A binder that meets strands, helices and loops on one protein surface has a mixed chemical problem to solve. Nonpolar side chains need shapes to fit against, while polar groups that give up their water need new partners. The surface here belongs to a DUF4830 domain-containing protein from Bacillales, and the binder is a 78-residue minibinder. All structures and binding outcomes described are computed, not measured.

Target sequence: MRSKGIYFISLILLLVACSAQENEQHNKYLSEYGWHAKKLLAKETFVLKMPEELLVNYEANALFFFREYEGEEVTQFLYLLKERDTERERLKAVIYECNGEIIGGHGILPNWIPGIFRLEDKERLQEDKKI

Starting binder: MERKFIFKFEFQRGNLIMHFFLIIKVPGDDPEAALKEALAKAEKRARELLREFFGEDDDDARLRLEAAAEDENGRRVQ

This is the structural model for those sequences.
């Protein structure tokens, strides 16, 4: 009887710890490039099967990590960022995971076309006055 | 003369969201007519890509045009 209660409490704590660890990993990843998550907007797992034209789109924006993971199961995390553009709209970031490991990510500028950028590009965006 | 348009699209199915853009070049002396032609081509191509990405007609998959601009790095929100 007591052991079943202990296992139930331990399972709840484990689930909370896993969620906190996931948030911490993404916050750490984003902060390495100077970005700060405000909240998770969406999470989805899918098999990565990108049409060639989409892959070329992302590669034209220096995002090259997708091809290595073609056919793999990946999870997309969409974040609202604390940072804002020059129009005071918050930016977004996307993080992709495969087998629980971050494989790459990018940012989204809402007021620019194409508005897809490398997370490493914060200084360039500031110099170009896009943020 | 040849005009160059860039269109920003969003694919969405459930919580999966993908952004991409298409560059469409059309001949045109009339900017409004050229934009109409370019948009029609862009939407047709974007729907083809939607079908490729999700396979067959997926009734839960949606395509949205987010913005259009003339020039590659135009600042425009539709």
């Amino acid at each position: 009887m007591r052991s079943k209660g202990i296992y139930f409490i331990s399972l709840i704590l484990l689930l909370v710890a896993c969620s906190a660890q996931e948030n911490e990993q993404h916050n750490k990843y984003l902060s390495e490039y100077g970005w700060h998550a405000k909240k998770l907007l969406a999470k989805e797992t899918f098999v990565l099967k990108m049409p060639e034209e989409l892959l070329v789109n992302y590669e034209a924006n220096a995002l090259f990590f997708f091809r290595e993971y073609e056919g793999e199961e990946v999870t997309q995390f969409l974040y609202l960022l604390k940072e804002r553009d020059t129009e005071r709209e918050r930016l977004k970031a996307v993080i992709y995971e495969c087998n629980g490991e971050i494989i790459g990510g990018h940012g989204i500028l809402p007021n620019w076309i194409p508005g897809i950028f490398r997370l490493e590009d914060k200084e360039r965006l500031q110099e170009d006055k896009k943020i | 003369m040849e005009r160059k348009f860039i269109f920003k699209f969003e694919f969405q199915r459930g919580n999966l969201i993908m952004h991409f853009f298409l560059i469409i070049k059309v001949p045109g002396d009339d900017p409004e007519a050229a934009l109409k032609e370019a948009l029609a081509k862009a939407e047709k191509r974007a729907r083809e890509l939607l079908r490729e990405f999700f396979g067959e007609d997926d009734d839960d998959a949606r395509l949205r045009l987010e913005a259009a601009a003339e020039d590659e790095n135009g600042r425009r929100v539709q």

In the starting model, the binder's second strand makes backbone hydrogen bonds to the target's N57, Y58 and Q76. Its first strand faces the target loop around W112, and its helix lies against the target's K49 to L54. Each mutant is made from, and compared with, the current lead, initially this starting design.

The first mutant combines K8I and N73I, a probable impairment. In the binder's first strand, K8 donates hydrogen bonds to the backbone of target L109 and W112. Isoleucine has no side-chain donor and keeps only the contact with target I113, while binder loop position 73 grazes the target in either form. The lost bonds are a plausible cause, though the edits are not separated.

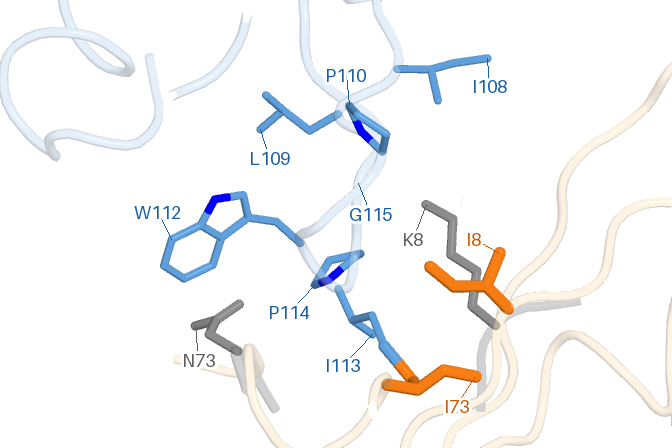
The binder's K8I and N73I edits beside the target loop from I108 to G115, with old side chains gray, new ones orange and target residues blue. Dashes in these pictures mark polar contacts in a single prediction; the text goes by what most predictions agree on, which may be fewer bonds.

The pair K8M and F20K leaves predicted affinity about unchanged. Methionine also forfeits the loop hydrogen bonds, resting on target P114. On the second strand, however, lysine keeps the contact F20 had with target L54, reaches N57 and forms a salt bridge with E53. A gain may be offsetting a loss. The current lead stays.

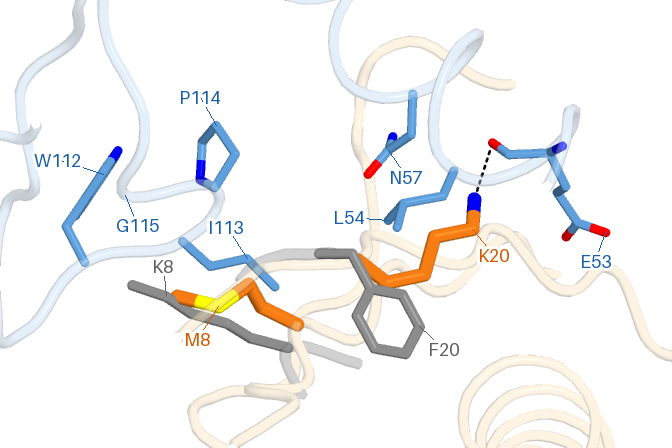
The binder's K8M and F20K edits with target E53, L54, N57 and W112 to G115.

With L16K, the binder's predicted affinity falls. L16, on the second strand, lies against target E44, F46 and Q76. Lysine loses Q76 and forms no salt bridge with E44, so it appears to bring a charge beside an aromatic ring without compensation.

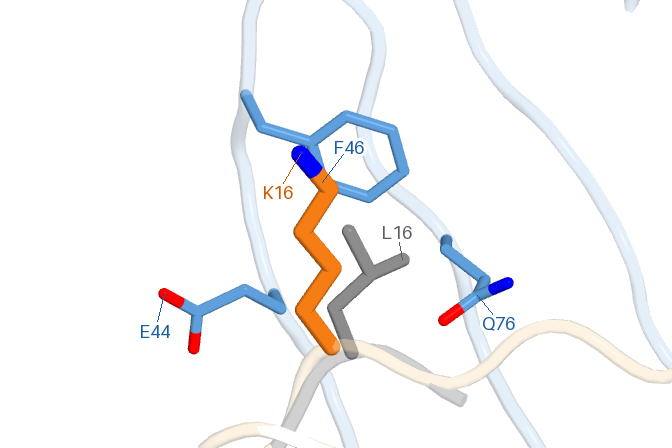
The binder's L16K edit with target E44, F46 and Q76.

The mutant with L16Y should bind far less avidly than the current lead. The model cannot place tyrosine reliably, so there are no new contacts to interpret. Its large, rigid ring may fit poorly where leucine sits.

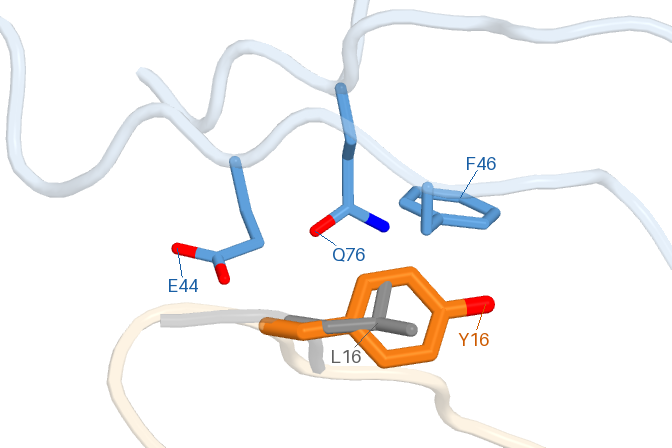
The binder's L16Y edit with target E44, F46 and Q76.

Following L16H and F21N, the binder is expected to bind less tightly. Histidine, like lysine, touches target E44 and F46 but not Q76. Farther along the strand, asparagine keeps the backbone bond to target N57 and adds one to the backbone of P114, but loses phenylalanine's packing on N57. Both edits exchange hydrocarbon for polar groups, and either could be responsible.

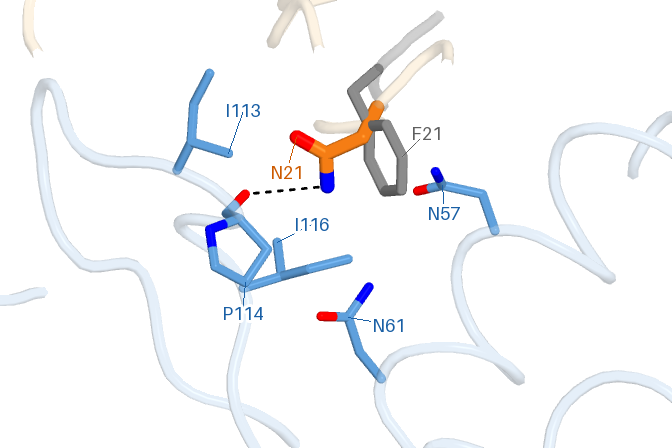
The binder's F21N edit with target N57, N61, I113, P114 and I116.

Together, M18Q and E52L are a probable impairment. M18, on the second strand, nestles against target M50 and Y58, whereas glutamine hydrogen-bonds to Y58 and Y96. Binder helix position 52 touches target P51 as either glutamate or leucine. These contacts do not reveal which edit costs more.

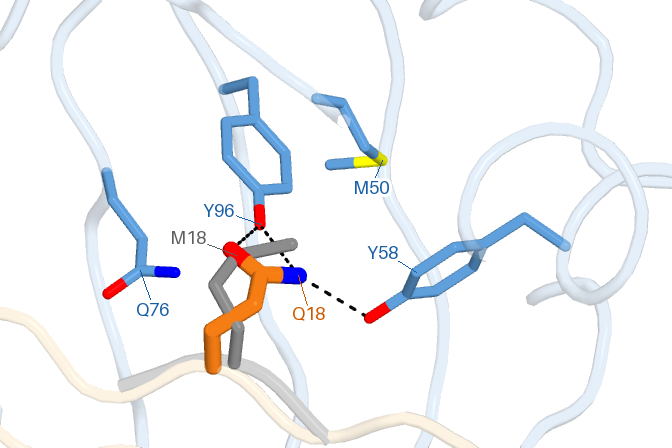
The binder's M18Q edit with target M50, Y58, Q76 and Y96.

Combining K8R with G74N raises predicted affinity. Arginine bonds to the backbone of target P110, W112 and P114, where lysine reached L109 and W112. Its broad guanidinium group is well suited to spanning several carbonyls. Binder loop position 74 only brushes the target before and after, so arginine is the likelier contributor, though it is not tested alone. This mutant becomes the current lead.

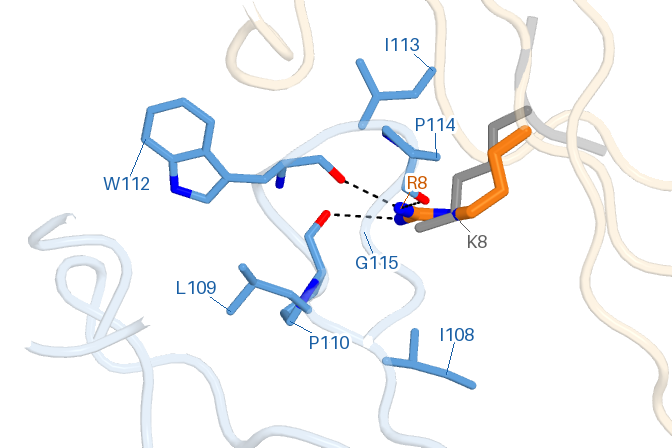
The binder's K8R edit with the target loop from I108 to G115.

When M18Q is paired with P27E, predicted affinity rises. Glutamine again gives up methionine's packing, but its amide, both donor and acceptor, now bonds to target Q76 as well as Y58 and Y96. Binder position 27 has no lasting target contact either way. Elsewhere, binder loop residues 73 and 76 gain backbone bonds to target I113 and N111. The contrast with the earlier M18Q mutant could reflect the accompanying edit or the changed lead. Both edits are carried forward.

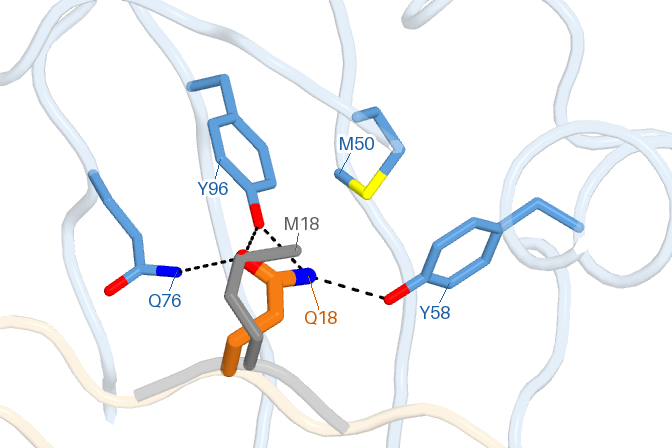
The binder's M18Q edit with target M50, Y58, Q76 and Y96.

A binder bearing L16I and H19K should bind far less avidly than the current lead. Isoleucine still touches target E44 and F46, and lysine retains the backbone bond to Y58 and the contact with I108. Nearby, binder I17 loses target A42 and L78, and R8 loses I116. A beta-branched residue or a new charge may unsettle the strand, but the local contacts explain little.

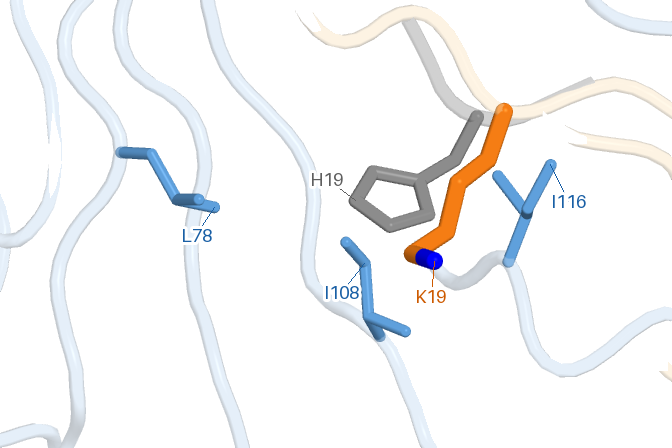
The binder's H19K edit with target L78, I108 and I116.

After F21Y and L22S, the binder is predicted to bind less tightly. Tyrosine turns phenylalanine's packing on target N61 into a hydrogen bond, while serine abandons leucine's contact with target E53. Binder I17 and R8 lose the same contacts as in the previous mutant. The added bond evidently does not rescue the pair.

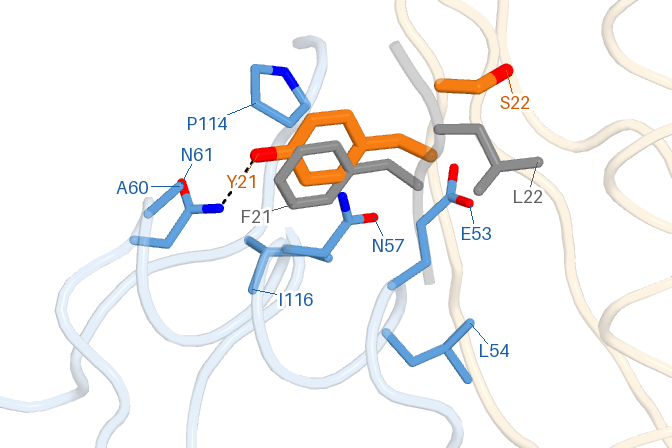
The binder's F21Y and L22S edits with target E53, L54, N57, A60, N61, P114 and I116.

The single edit F53M is a probable improvement, and a large one. On the binder's helix, F53 contacts target K49, M50 and P51. Methionine keeps only M50 and P51, but binder L49 regains target L54 and binder F54 now meets target F46. A slimmer, flexible nonpolar chain may let the helix settle more snugly. This mutant becomes the current lead.

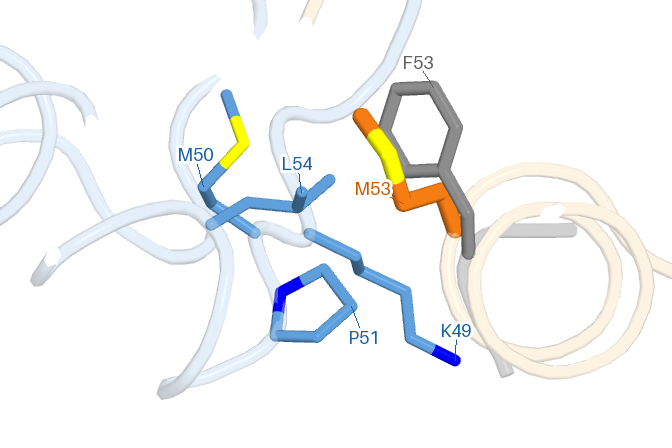
The binder's F53M edit with target K49, M50, P51 and L54.

Introducing F54R sharply lowers predicted affinity. Arginine still touches target F46, as the helix's phenylalanine did, but binder Q18 loses its bonds to target Y58, Q76 and Y96. The aromatic residue may support that neighboring network in a way a charged one cannot.

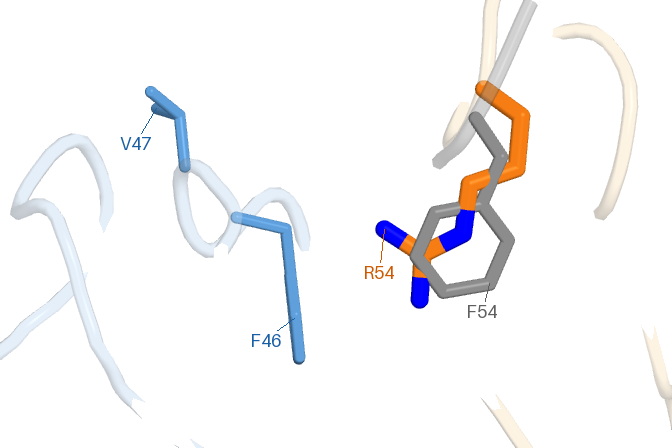
The binder's F54R edit with target F46 and V47.

With H19L, predicted affinity falls steeply. Leucine preserves the backbone bond to target Y58 and the contact with I108, but loses L78. Binder Q18 also lets go of target Y96, and F21 of N61. Although these side-chain neighbors of H19 on the target, L78 and I108, are nonpolar, histidine's flat shape seems to matter more than added hydrophobicity.

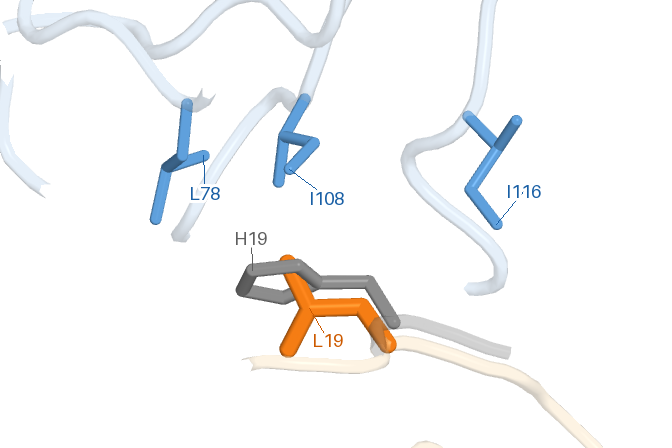
The binder's H19L edit with target L78, I108 and I116.

The mutant with R75Q and R76I should bind about as avidly as the current lead. In this binder loop, R75 gives up a salt bridge with target E87 and contact with W112, while position 76 trades a hydrogen bond to N111 for packing on I113. The polar contacts may be worth little, or the new packing may compensate. Neither edit is kept.

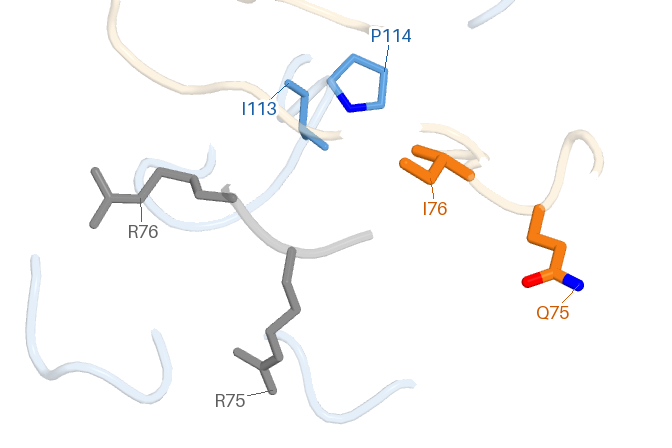
The binder's R75Q and R76I edits with target I113 and P114, the old binder laid onto the new pose.

Following L49V, the binder is expected to bind less tightly. The helix's leucine spans target P51, E53 and L54, and the shorter valine misses E53. Binder I17 also loses its backbone bond to target Q76, and Q18 its bond to Y96, suggesting that leucine's reach helps position the strand too.

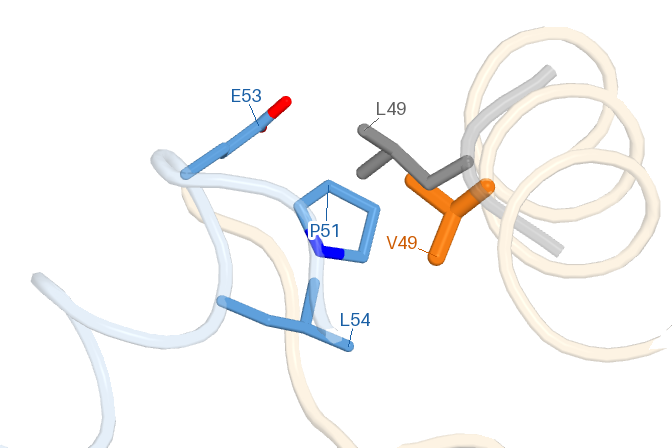
The binder's L49V edit with target P51, E53 and L54.

Together, F21M and A67G are probably a wash. Methionine holds the backbone bond to target N57 and the packing on N57 and P114, exchanging N61 for Y58 and I116. On the third strand, glycine nearly loses alanine's contact with target I113, which binder R8 now touches. An aromatic ring at position 21 appears dispensable in this pairing. The current lead stays.

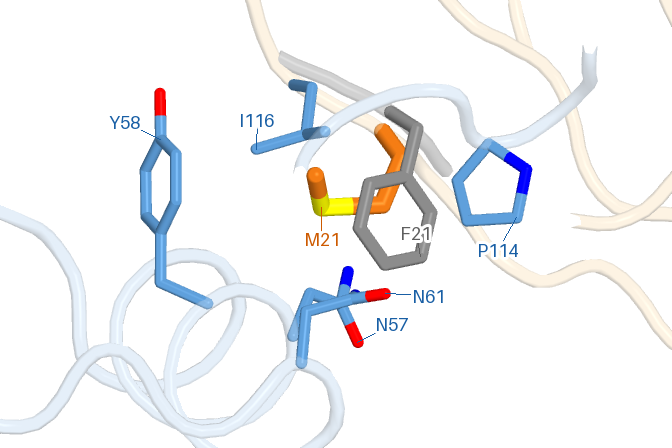
The binder's F21M edit with target N57, Y58, N61, P114 and I116.

Combining E10Y with M53D greatly lowers predicted affinity. The first strand's E10 only skims target K92, and tyrosine finds no stable partner. Aspartate keeps target P51 but loses M50, while binder L49 loses target L54 and Q18 its bond to Q76. A short, charged side chain on this nonpolar patch is the likelier cause, though it is not isolated.

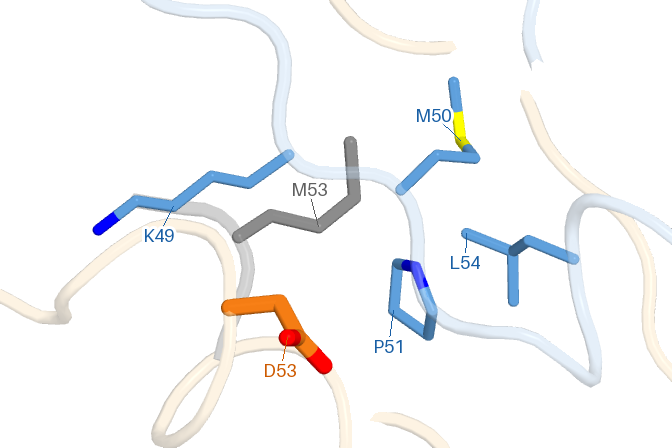
The binder's M53D edit with target K49, M50, P51 and L54.

With N15L and L16Y, predicted affinity falls a long way. Leucine turns the binder loop's glancing contact with target E44 into packing, and tyrosine adds Q76 to E44 and F46. Yet binder M53 loses target M50, F54 loses F46, and Q18 loses its bond to Q76. Tyrosine may be crowding its neighbors, consistent with its poor showing alone.

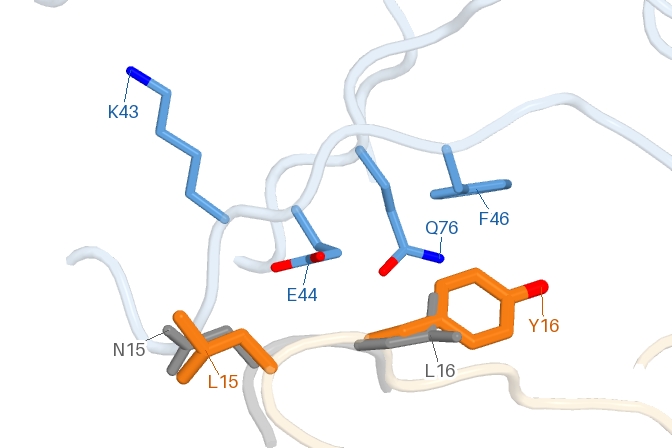
The binder's L16Y and N15L edits with target K43, E44, F46 and Q76.

The best design overall carries K8R, M18Q, P27E, F53M and G74N. It is predicted to bind far better than the starting design, with a confidently modelled interface.

Final binder: MERKFIFRFEFQRGNLIQHFFLIIKVEGDDPEAALKEALAKAEKRARELLREMFGEDDDDARLRLEAAAEDENNRRVQ

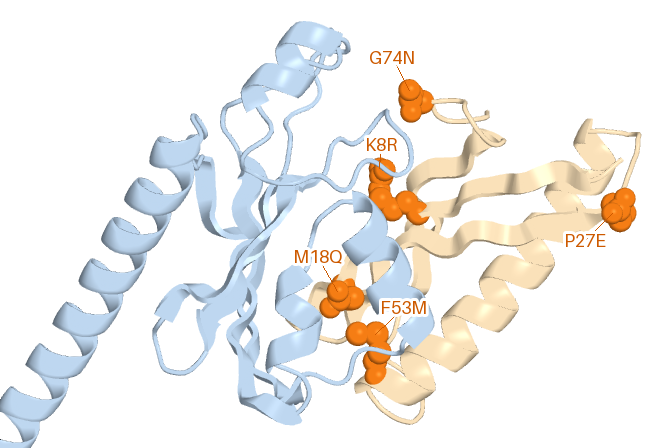
The whole final complex, with the target pale blue, the binder pale orange and side chains that differ from the start as orange spheres.

The predictions favor a binder whose second strand holds backbone bonds to target N57, Y58 and Q76. Along it, they favor leucine at 16 against target F46, histidine at 19 against L78 and I108, and a sizable nonpolar residue at 21 against N57 and P114. Glutamine at 18, bonding to target Y58, Q76 and Y96, and arginine at 8, addressing the backbone around W112, also feature, although each arrived with a second edit.

On the binder's helix, the predictions favor nonpolar side chains of particular shapes: leucine at 49 across target P51 to L54, flexible methionine at 53 on M50 and P51, and phenylalanine at 54 against F46. Binder loop positions 75 and 76 appear more tolerant. The changes to avoid are lysine or tyrosine at 16, leucine at 19, a shorter residue at 49, arginine at 54 and probably aspartate at 53, along with edits that add local contacts while loosening the hydrogen bonds of binder Q18.